# Designing a minibinder for PTS lactose/cellobiose transporter subunit IIA

Let's begin with a methionine. Its flexible, sulfur-containing side chain lies on a helical surface among isoleucines and leucines, with charged and polar residues at either end of the patch. This is our site on the target, PTS lactose/cellobiose transporter subunit IIA from Bacilli.

Here is the target: MEEKEIVDRDELAIVSMSTILHAGNARDFIFQAANKAAEGQFDEANQLMKQANDELIEAHHAQTSTIQKEAEGIEIPYSSLFGHAQDHVMTVKTEYNLVKEIIKLYKRLEEK

And here is our starting design, an 87-residue minibinder: NDDDRKAEFGDRMFNLAQKLLERLERRIERSGDPDEATIEDLEELKEEAPEVKKEIKKLAEKGEYKKVAKVVRKFFLKLLALEDRLV

The two are predicted to dock like this:
Amino acid sequence: MEEKEIVDRDELAIVSMSTILHAGNARDFIFQAANKAAEGQFDEANQLMKQANDELIEAHHAQTSTIQKEAEGIEIPYSSLFGHAQDHVMTVKTEYNLVKEIIKLYKRLEEK
Amino acid sequence: NDDDRKAEFGDRMFNLAQKLLERLERRIERSGDPDEATIEDLEELKEEAPEVKKEIKKLAEKGEYKKVAKVVRKFFLKLLALEDRLV
């Protein structure tokens, strides 16, 4: 009955588009956090980094849900947009981790 | 069922495209010194959005949901191409 299950190409496009939006939203929060830390507003910077992390979690969840379907035997059709979305997530995750360190540096500089 | 799902996908895809356009607008405004070509491309895409919405509504009324998805996907890719240029 479900022997020929394949992820719908438009559903995959929606996942990819949503991932790109969440990753880009996270990037915006990350830049704002760096600016707030540079101004000495560390509580606000930390709140922005939390918002960025929430967006990254949403982006990862969309990708992980699709990969889980493949593990269950549902075919994932080839999609360049889906691959591009993954690049967005991984790039922004790197920026998140680096800005976390930059915020620590700003805090140490302000302490003396 | 399948038709209801396809109609839902088209609407969701267009909503995502609208959100990307809004983010693109904000990023260009924050840029401080966007070049003329970027501003012109944004203006064209802003004018295109309501035409895309009108076209997908007509296609959906005819049950042509694959064409709806194709039209919205093409529009989304134009938006993405511009945003990717902003670095």

Every structure we discuss is predicted, and every effect on binding is computed rather than measured.

The binder's first helix runs along the target from Asp8, past that methionine, Met17, to Asp28. Its third helix meets the target's Met17, Ile20 and His84. Each mutant is made from the best design so far, the working design, and is compared with it.

## Arg30Gln

With Arg30Gln, predicted binding is essentially unchanged. This first-helix arginine only grazes the target's Asp28 and Gln32, and glutamine makes no lasting contact. There seems to be little to lose here, and we stay with the starting design.

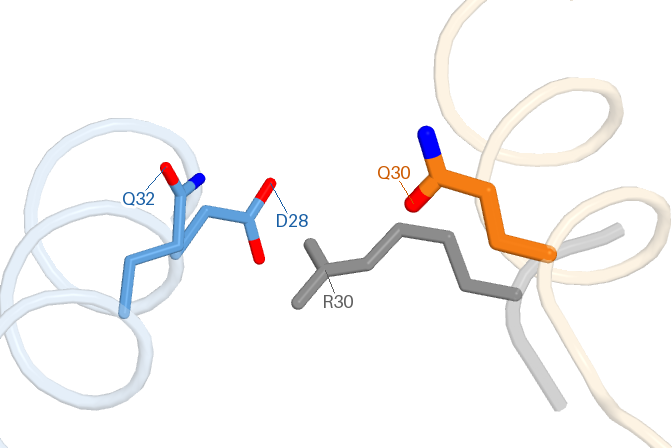
Arg30Gln, with the old side chain in gray, the new one in orange, and the target's Asp28 and Gln32 in blue. Only one of the repeated predictions is pictured each time, with dashes for its possible hydrogen bonds; the text follows the consensus of the predictions, so the two can differ.

## Arg23Gln

Arg23Gln is predicted to strengthen binding. Like arginine, glutamine reaches from the first helix to hydrogen-bond with the target's Asn25 and the backbone of Leu21, and it rests against Gly24. It gives up arginine's packing against Leu21.

The neighbors shift too. The binder's Leu16 leaves target Leu21, and its Arg30 settles against target Gln32. Binder Arg27 loses a hydrogen bond to the target's Gly24 backbone and trades its salt bridge with Asp28 for packing. A shorter, neutral side chain may make the same hydrogen bonds at less cost, though the contacts don't settle the reason. We carry Gln23 forward.

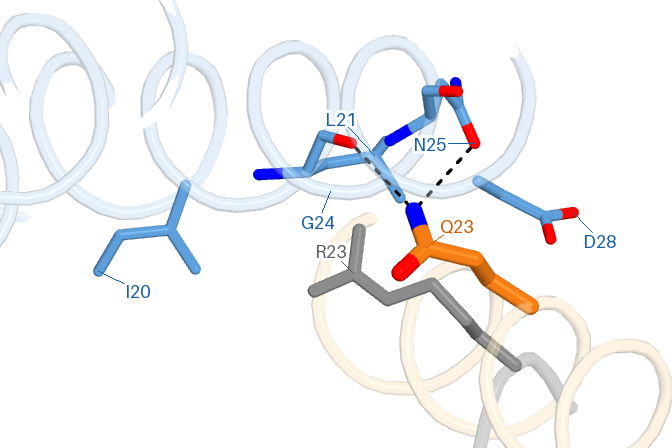
Arg23Gln beside the target's Ile20, Leu21, Gly24, Asn25 and Asp28.

## Leu16Tyr

The Leu16Tyr mutant is expected to be a weaker binder. Leucine, midway along the first helix, lies against the target's Ile14, Met17 and Ser18. Tyrosine adds a hydrogen bond to Ser18 and reaches Leu21, but lets go of Ile14. Farther along, binder Arg27 and Arg30 stop packing against target Asp28 and Gln32. Perhaps the larger ring alters how the helix sits.

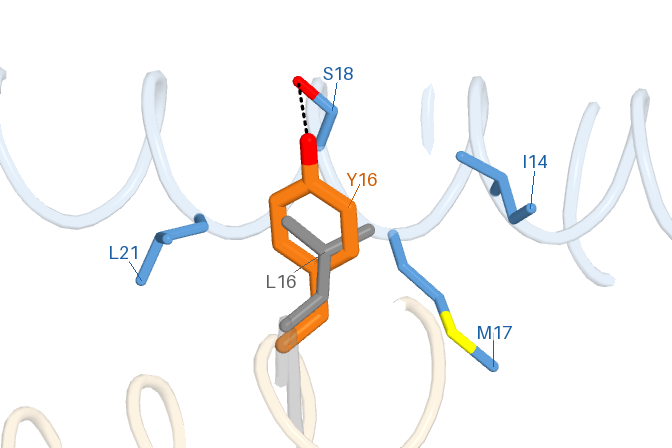
Leu16Tyr with the target's Ile14, Met17, Ser18 and Leu21.

## Leu80Tyr

On the third helix, Leu80Tyr brings a large predicted loss. Leucine touches the target's Ile20 and His84, while tyrosine keeps His84 and exchanges Ile20 for Leu81. New contacts appear, including a hydrogen bond from binder Glu83 to target His84, but the binder's Leu16, Arg27 and Arg30 each lose a packing partner. A compact aliphatic side chain probably fits beside Ile20 better than a long aromatic one.

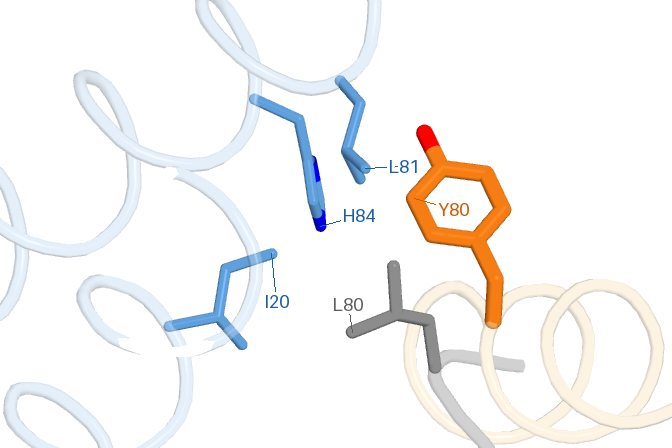
Leu80Tyr near the target's Ile20, Leu81 and His84.

## Leu20Asp

Leu20Asp scores below the working design. Either side chain at this first-helix position just brushes the target's Ile20 and Leu21, and binder Asp84 even gains hydrogen bonds to target His84 and His88. So the contacts alone don't explain the loss. One plausible cost is that a carboxylate, which prefers water, now sits beside a nonpolar patch.

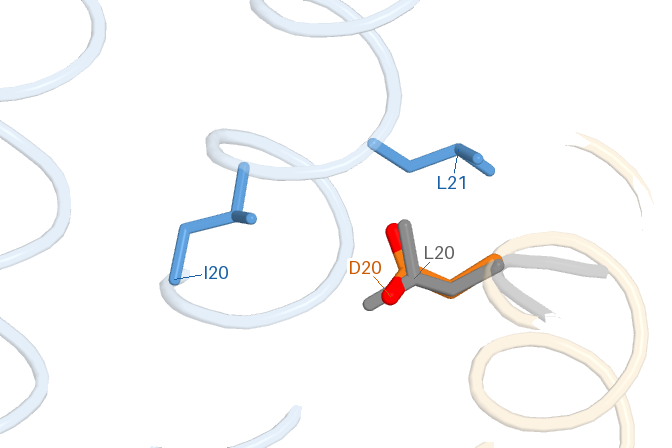
Leu20Asp opposite the target's Ile20 and Leu21.

## Arg27Tyr

Predicted binding is sharply reduced by Arg27Tyr. The binder's arginine, late in the first helix, lies against target Asp28, whereas tyrosine finds no stable partner. The distant salt bridge between binder Arg5 and target Asp8 also disappears. The rigid ring may be unable to follow arginine's path to the surface.

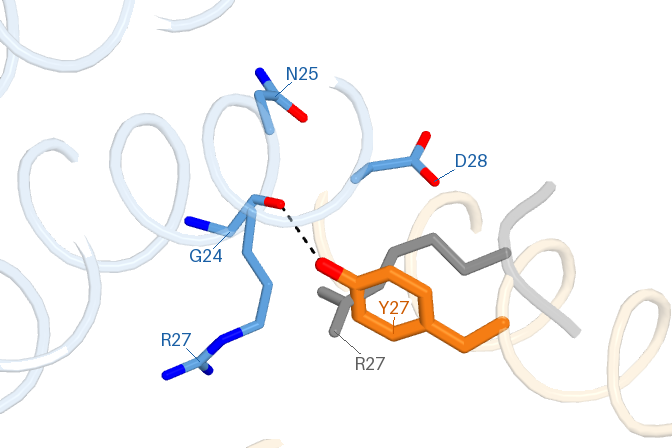
The binder's Arg27Tyr with the target's Gly24, Asn25, Arg27 and Asp28.

## Arg27Lys

Arg27Lys scores far below the working design. Lysine keeps the positive charge, yet loses the contact with target Asp28 and ends up near the target's own Arg27, where repulsion is possible. Binder Arg30 also slips off target Gln32. Taken with the tyrosine result, this suggests that arginine's reach and flat guanidinium group matter, beyond its charge.

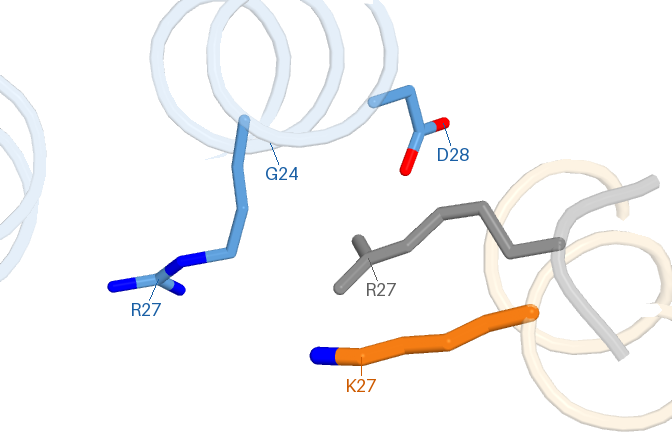
The binder's Arg27Lys beside the target's Gly24, Arg27 and Asp28.

## Arg30Gln, with Gln23 in place

Made in the current working design, Arg30Gln is predicted to weaken binding. Here the arginine forms a salt bridge with target Asp28 and leans on Gln32, and glutamine does neither. It is tempting to blame those lost contacts, but one substitution can't establish that. What we do see is that a change can be neutral in one background and costly in another.

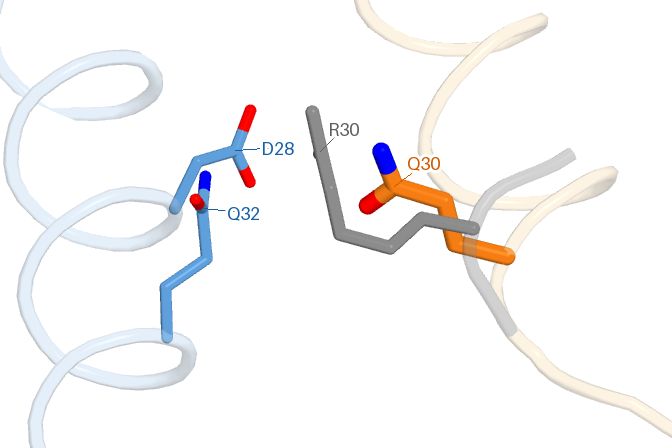
Arg30Gln near the target's Asp28 and Gln32.

## Arg5Leu

Arg5Leu leaves predicted binding about where it is. Near the start of the first helix, arginine pairs with the target's Asp8, and leucine has no steady contact. A salt bridge at the edge of an interface competes with water, which may be why this one seems dispensable. The working design keeps Arg5.

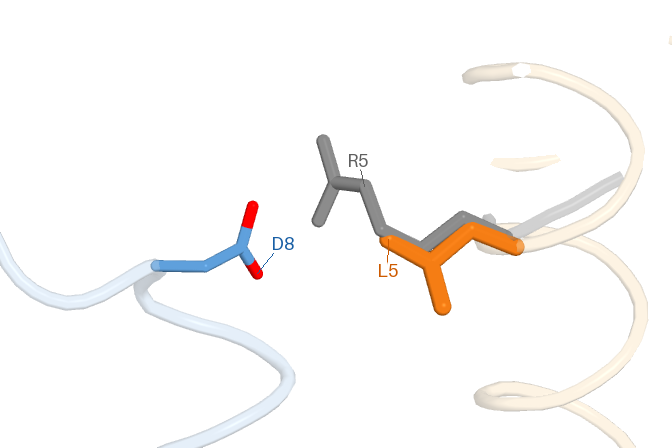
Arg5Leu and the target's Asp8.

## Glu83Gln

For Glu83Gln, we see neither a predicted gain nor a loss. From the third helix, both side chains only skim the target's Ile20, Gly24 and His88. The charge apparently matters little at such a loose contact, and we leave the change behind.

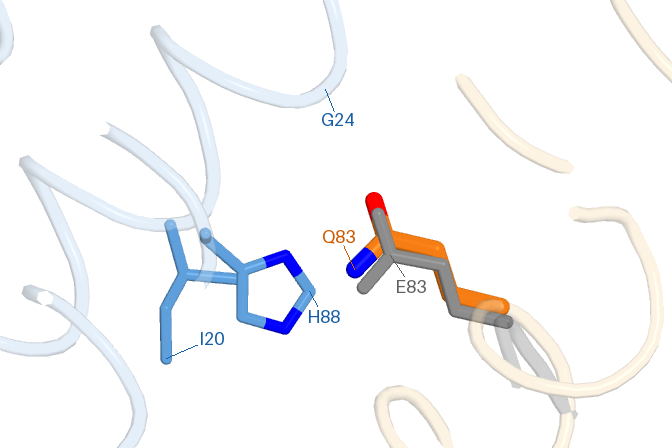
Glu83Gln with the target's Ile20, Gly24 and His88.

## Arg5Ile

The Arg5Ile mutant scores about level with the working design and is not adopted. Isoleucine, like leucine, gives up the salt bridge to target Asp8 and puts nothing in its place. Both results suggest that position 5 contributes little.

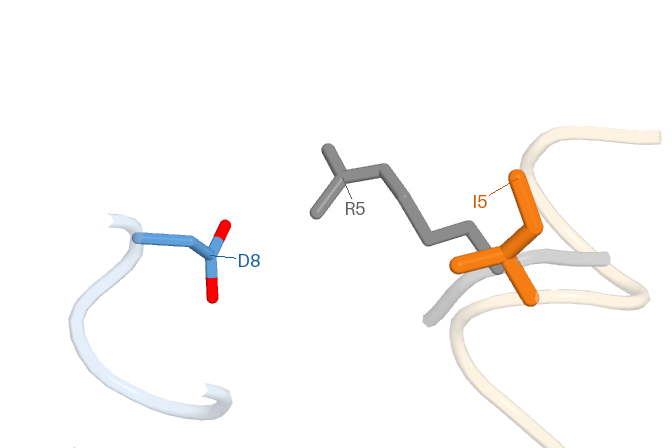
Arg5Ile and the target's Asp8.

## Phe76Trp

The Phe76Trp mutant is expected to be a much weaker binder. Phenylalanine on the third helix nestles among the target's Met17, Ile20 and Leu81, but tryptophan retains only Met17. Binder Arg27 and Arg30 also lose their packing against target Asp28 and Gln32. Notice that the bigger ring reaches fewer partners, which suggests it is the wrong shape for this spot.

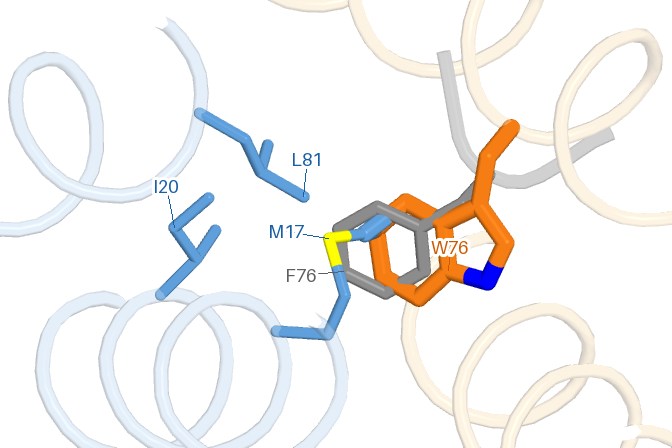
Phe76Trp with the target's Met17, Ile20 and Leu81.

## Leu20His

Leu20His gives a predicted loss. Where leucine makes only glancing contact, histidine presses against the target's Ile20 and Leu21 and hydrogen-bonds to the backbone of Met17 and Leu21. Binder Arg26 gains a salt bridge to target Asp28, while binder Arg27 and Arg30 lose their packing. Since aspartate also fares worse, this position may prefer a nonpolar residue, perhaps to support the binder's own fold.

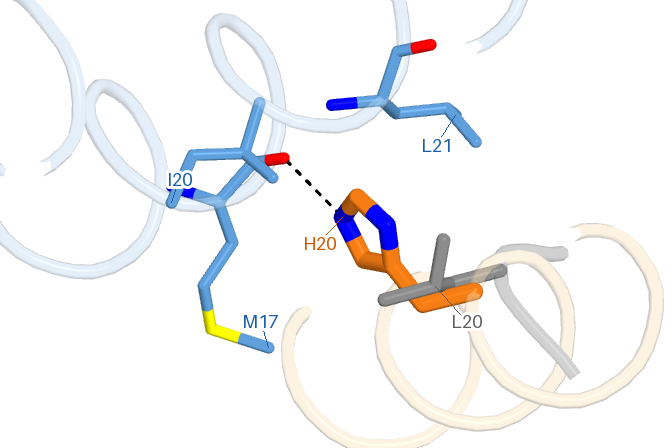
Leu20His beside the target's Met17, Ile20 and Leu21.

## Leu16Met

With Leu16Met, predicted binding is reduced. Methionine keeps leucine's contacts with target Ile14, Met17 and Ser18, and adds Leu21. Elsewhere, salt bridges rearrange and binder Arg30 finds target Phe31, but the packing against target Asp28 and Gln32 is lost. Tyrosine shows that same loss, so a longer side chain at position 16 may disturb the far end of the helix.

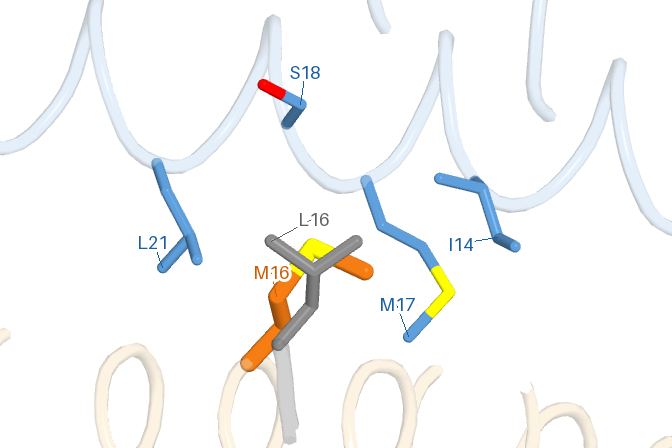
Leu16Met with the target's Ile14, Met17, Ser18 and Leu21.

## Arg30Asn

Arg30Asn makes no real difference to predicted binding, so arginine stays. Asparagine loses both the salt bridge to target Asp28 and the contact with Gln32. Recall that glutamine loses exactly these in the same background and scores lower. Those contacts therefore can't explain the difference, and we shouldn't call this salt bridge essential.

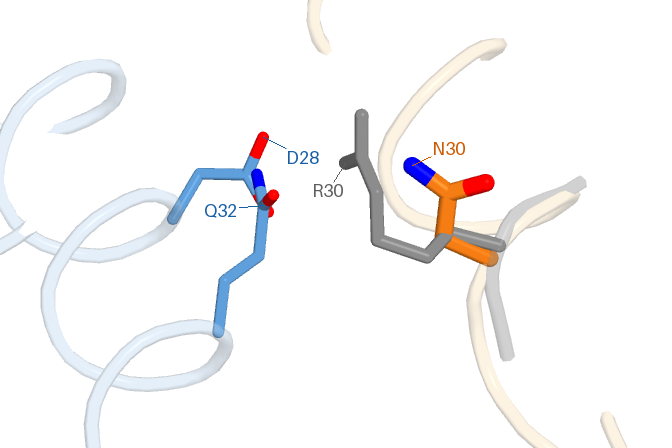
Arg30Asn near the target's Asp28 and Gln32.

## Phe9Lys

Phe9Lys produces a predicted gain. Early in the first helix, phenylalanine lies against the target's Asp10, Glu11 and Ile14, a largely acidic setting for a nonpolar ring. Lysine still lies along Glu11 and Ile14, and it forms a salt bridge with Asp8, which binder Arg5 releases. Binder Arg12 also gains a salt bridge to target Glu11. A hydrocarbon stem with a positive tip probably suits this border between greasy and acidic surfaces. Lys9 joins Gln23 in the working design.

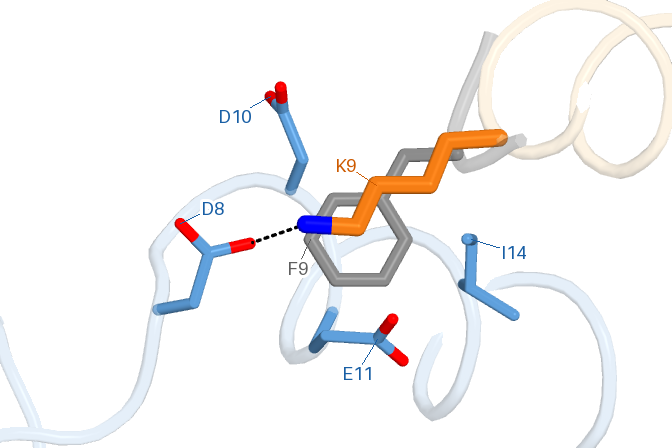
Phe9Lys with the target's Asp8, Asp10, Glu11 and Ile14.

## Lys19Gly

Lys19Gly is predicted to weaken binding. Lysine on the first helix rests against target Leu21, which glycine can hardly reach. Binder Lys9 gains a salt bridge with target Glu11, but binder Arg27 comes away from target Asp28. Lost packing and glycine's tendency to loosen helices could both contribute.

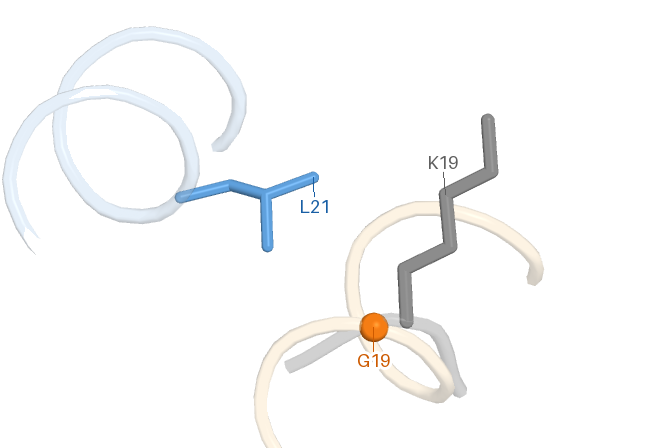
Lys19Gly opposite the target's Leu21.

## Glu40Gln

Predicted binding holds steady with Glu40Gln. This position is on the second helix, where neither side chain engages the target. Binder Glu83 picks up a contact with target His88 to no evident effect, and the change is not kept.

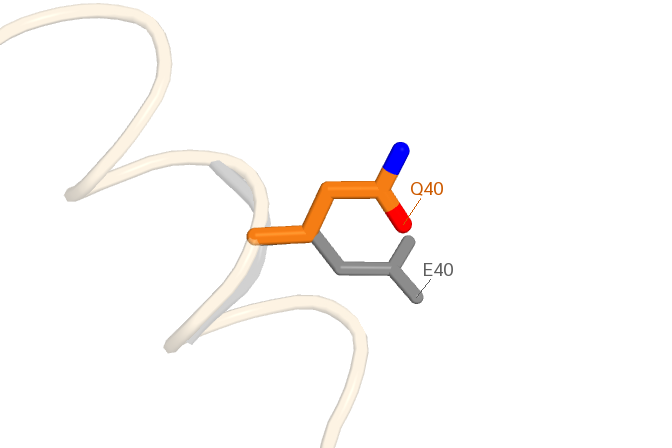
Glu40Gln, with no target residue close enough to be drawn.

## Arg23Gln + Phe9Lys

Our best design overall carries Arg23Gln + Phe9Lys. It is expected to be a much stronger binder than the starting design, and its interface is predicted with confidence.

Here is its sequence: NDDDRKAEKGDRMFNLAQKLLEQLERRIERSGDPDEATIEDLEELKEEAPEVKKEIKKLAEKGEYKKVAKVVRKFFLKLLALEDRLV

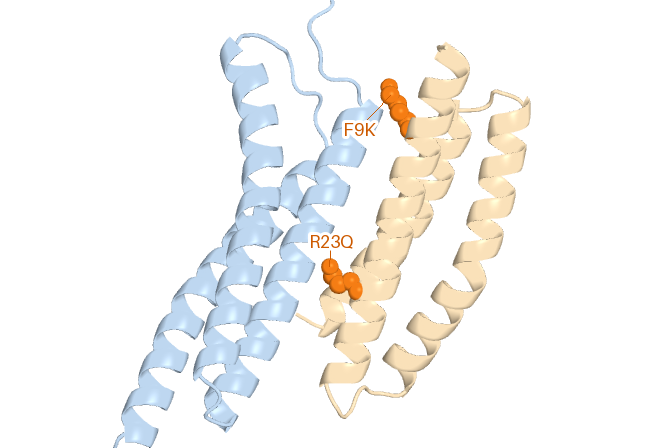
The whole final complex, with the target in pale blue, the binder in pale orange, and the side chains of Arg23Gln + Phe9Lys as orange spheres.

So what does this target want from a binder? At the center, the predictions favor closely fitted nonpolar side chains. The binder's Leu16 and Met13, the latter never varied, cover target Ile14 and Met17. Its Phe76 and Leu80 meet target Ile20, and its Lys19 lies on target Leu21.

Around that center, they favor lysine at binder position 9 facing the acidic end, glutamine at 23 for hydrogen bonds to target Asn25 and the Leu21 backbone, and arginine at 27 against target Asp28. Binder positions 5, 40 and 83 tolerate the changes tried, while position 30 gives mixed results.

The predictions argue against larger or longer side chains at binder positions 16, 76 and 80, polar residues at 20, glycine at 19, and replacing the arginine at 27, even with lysine. In these models, a good fit counts for more than extra contacts.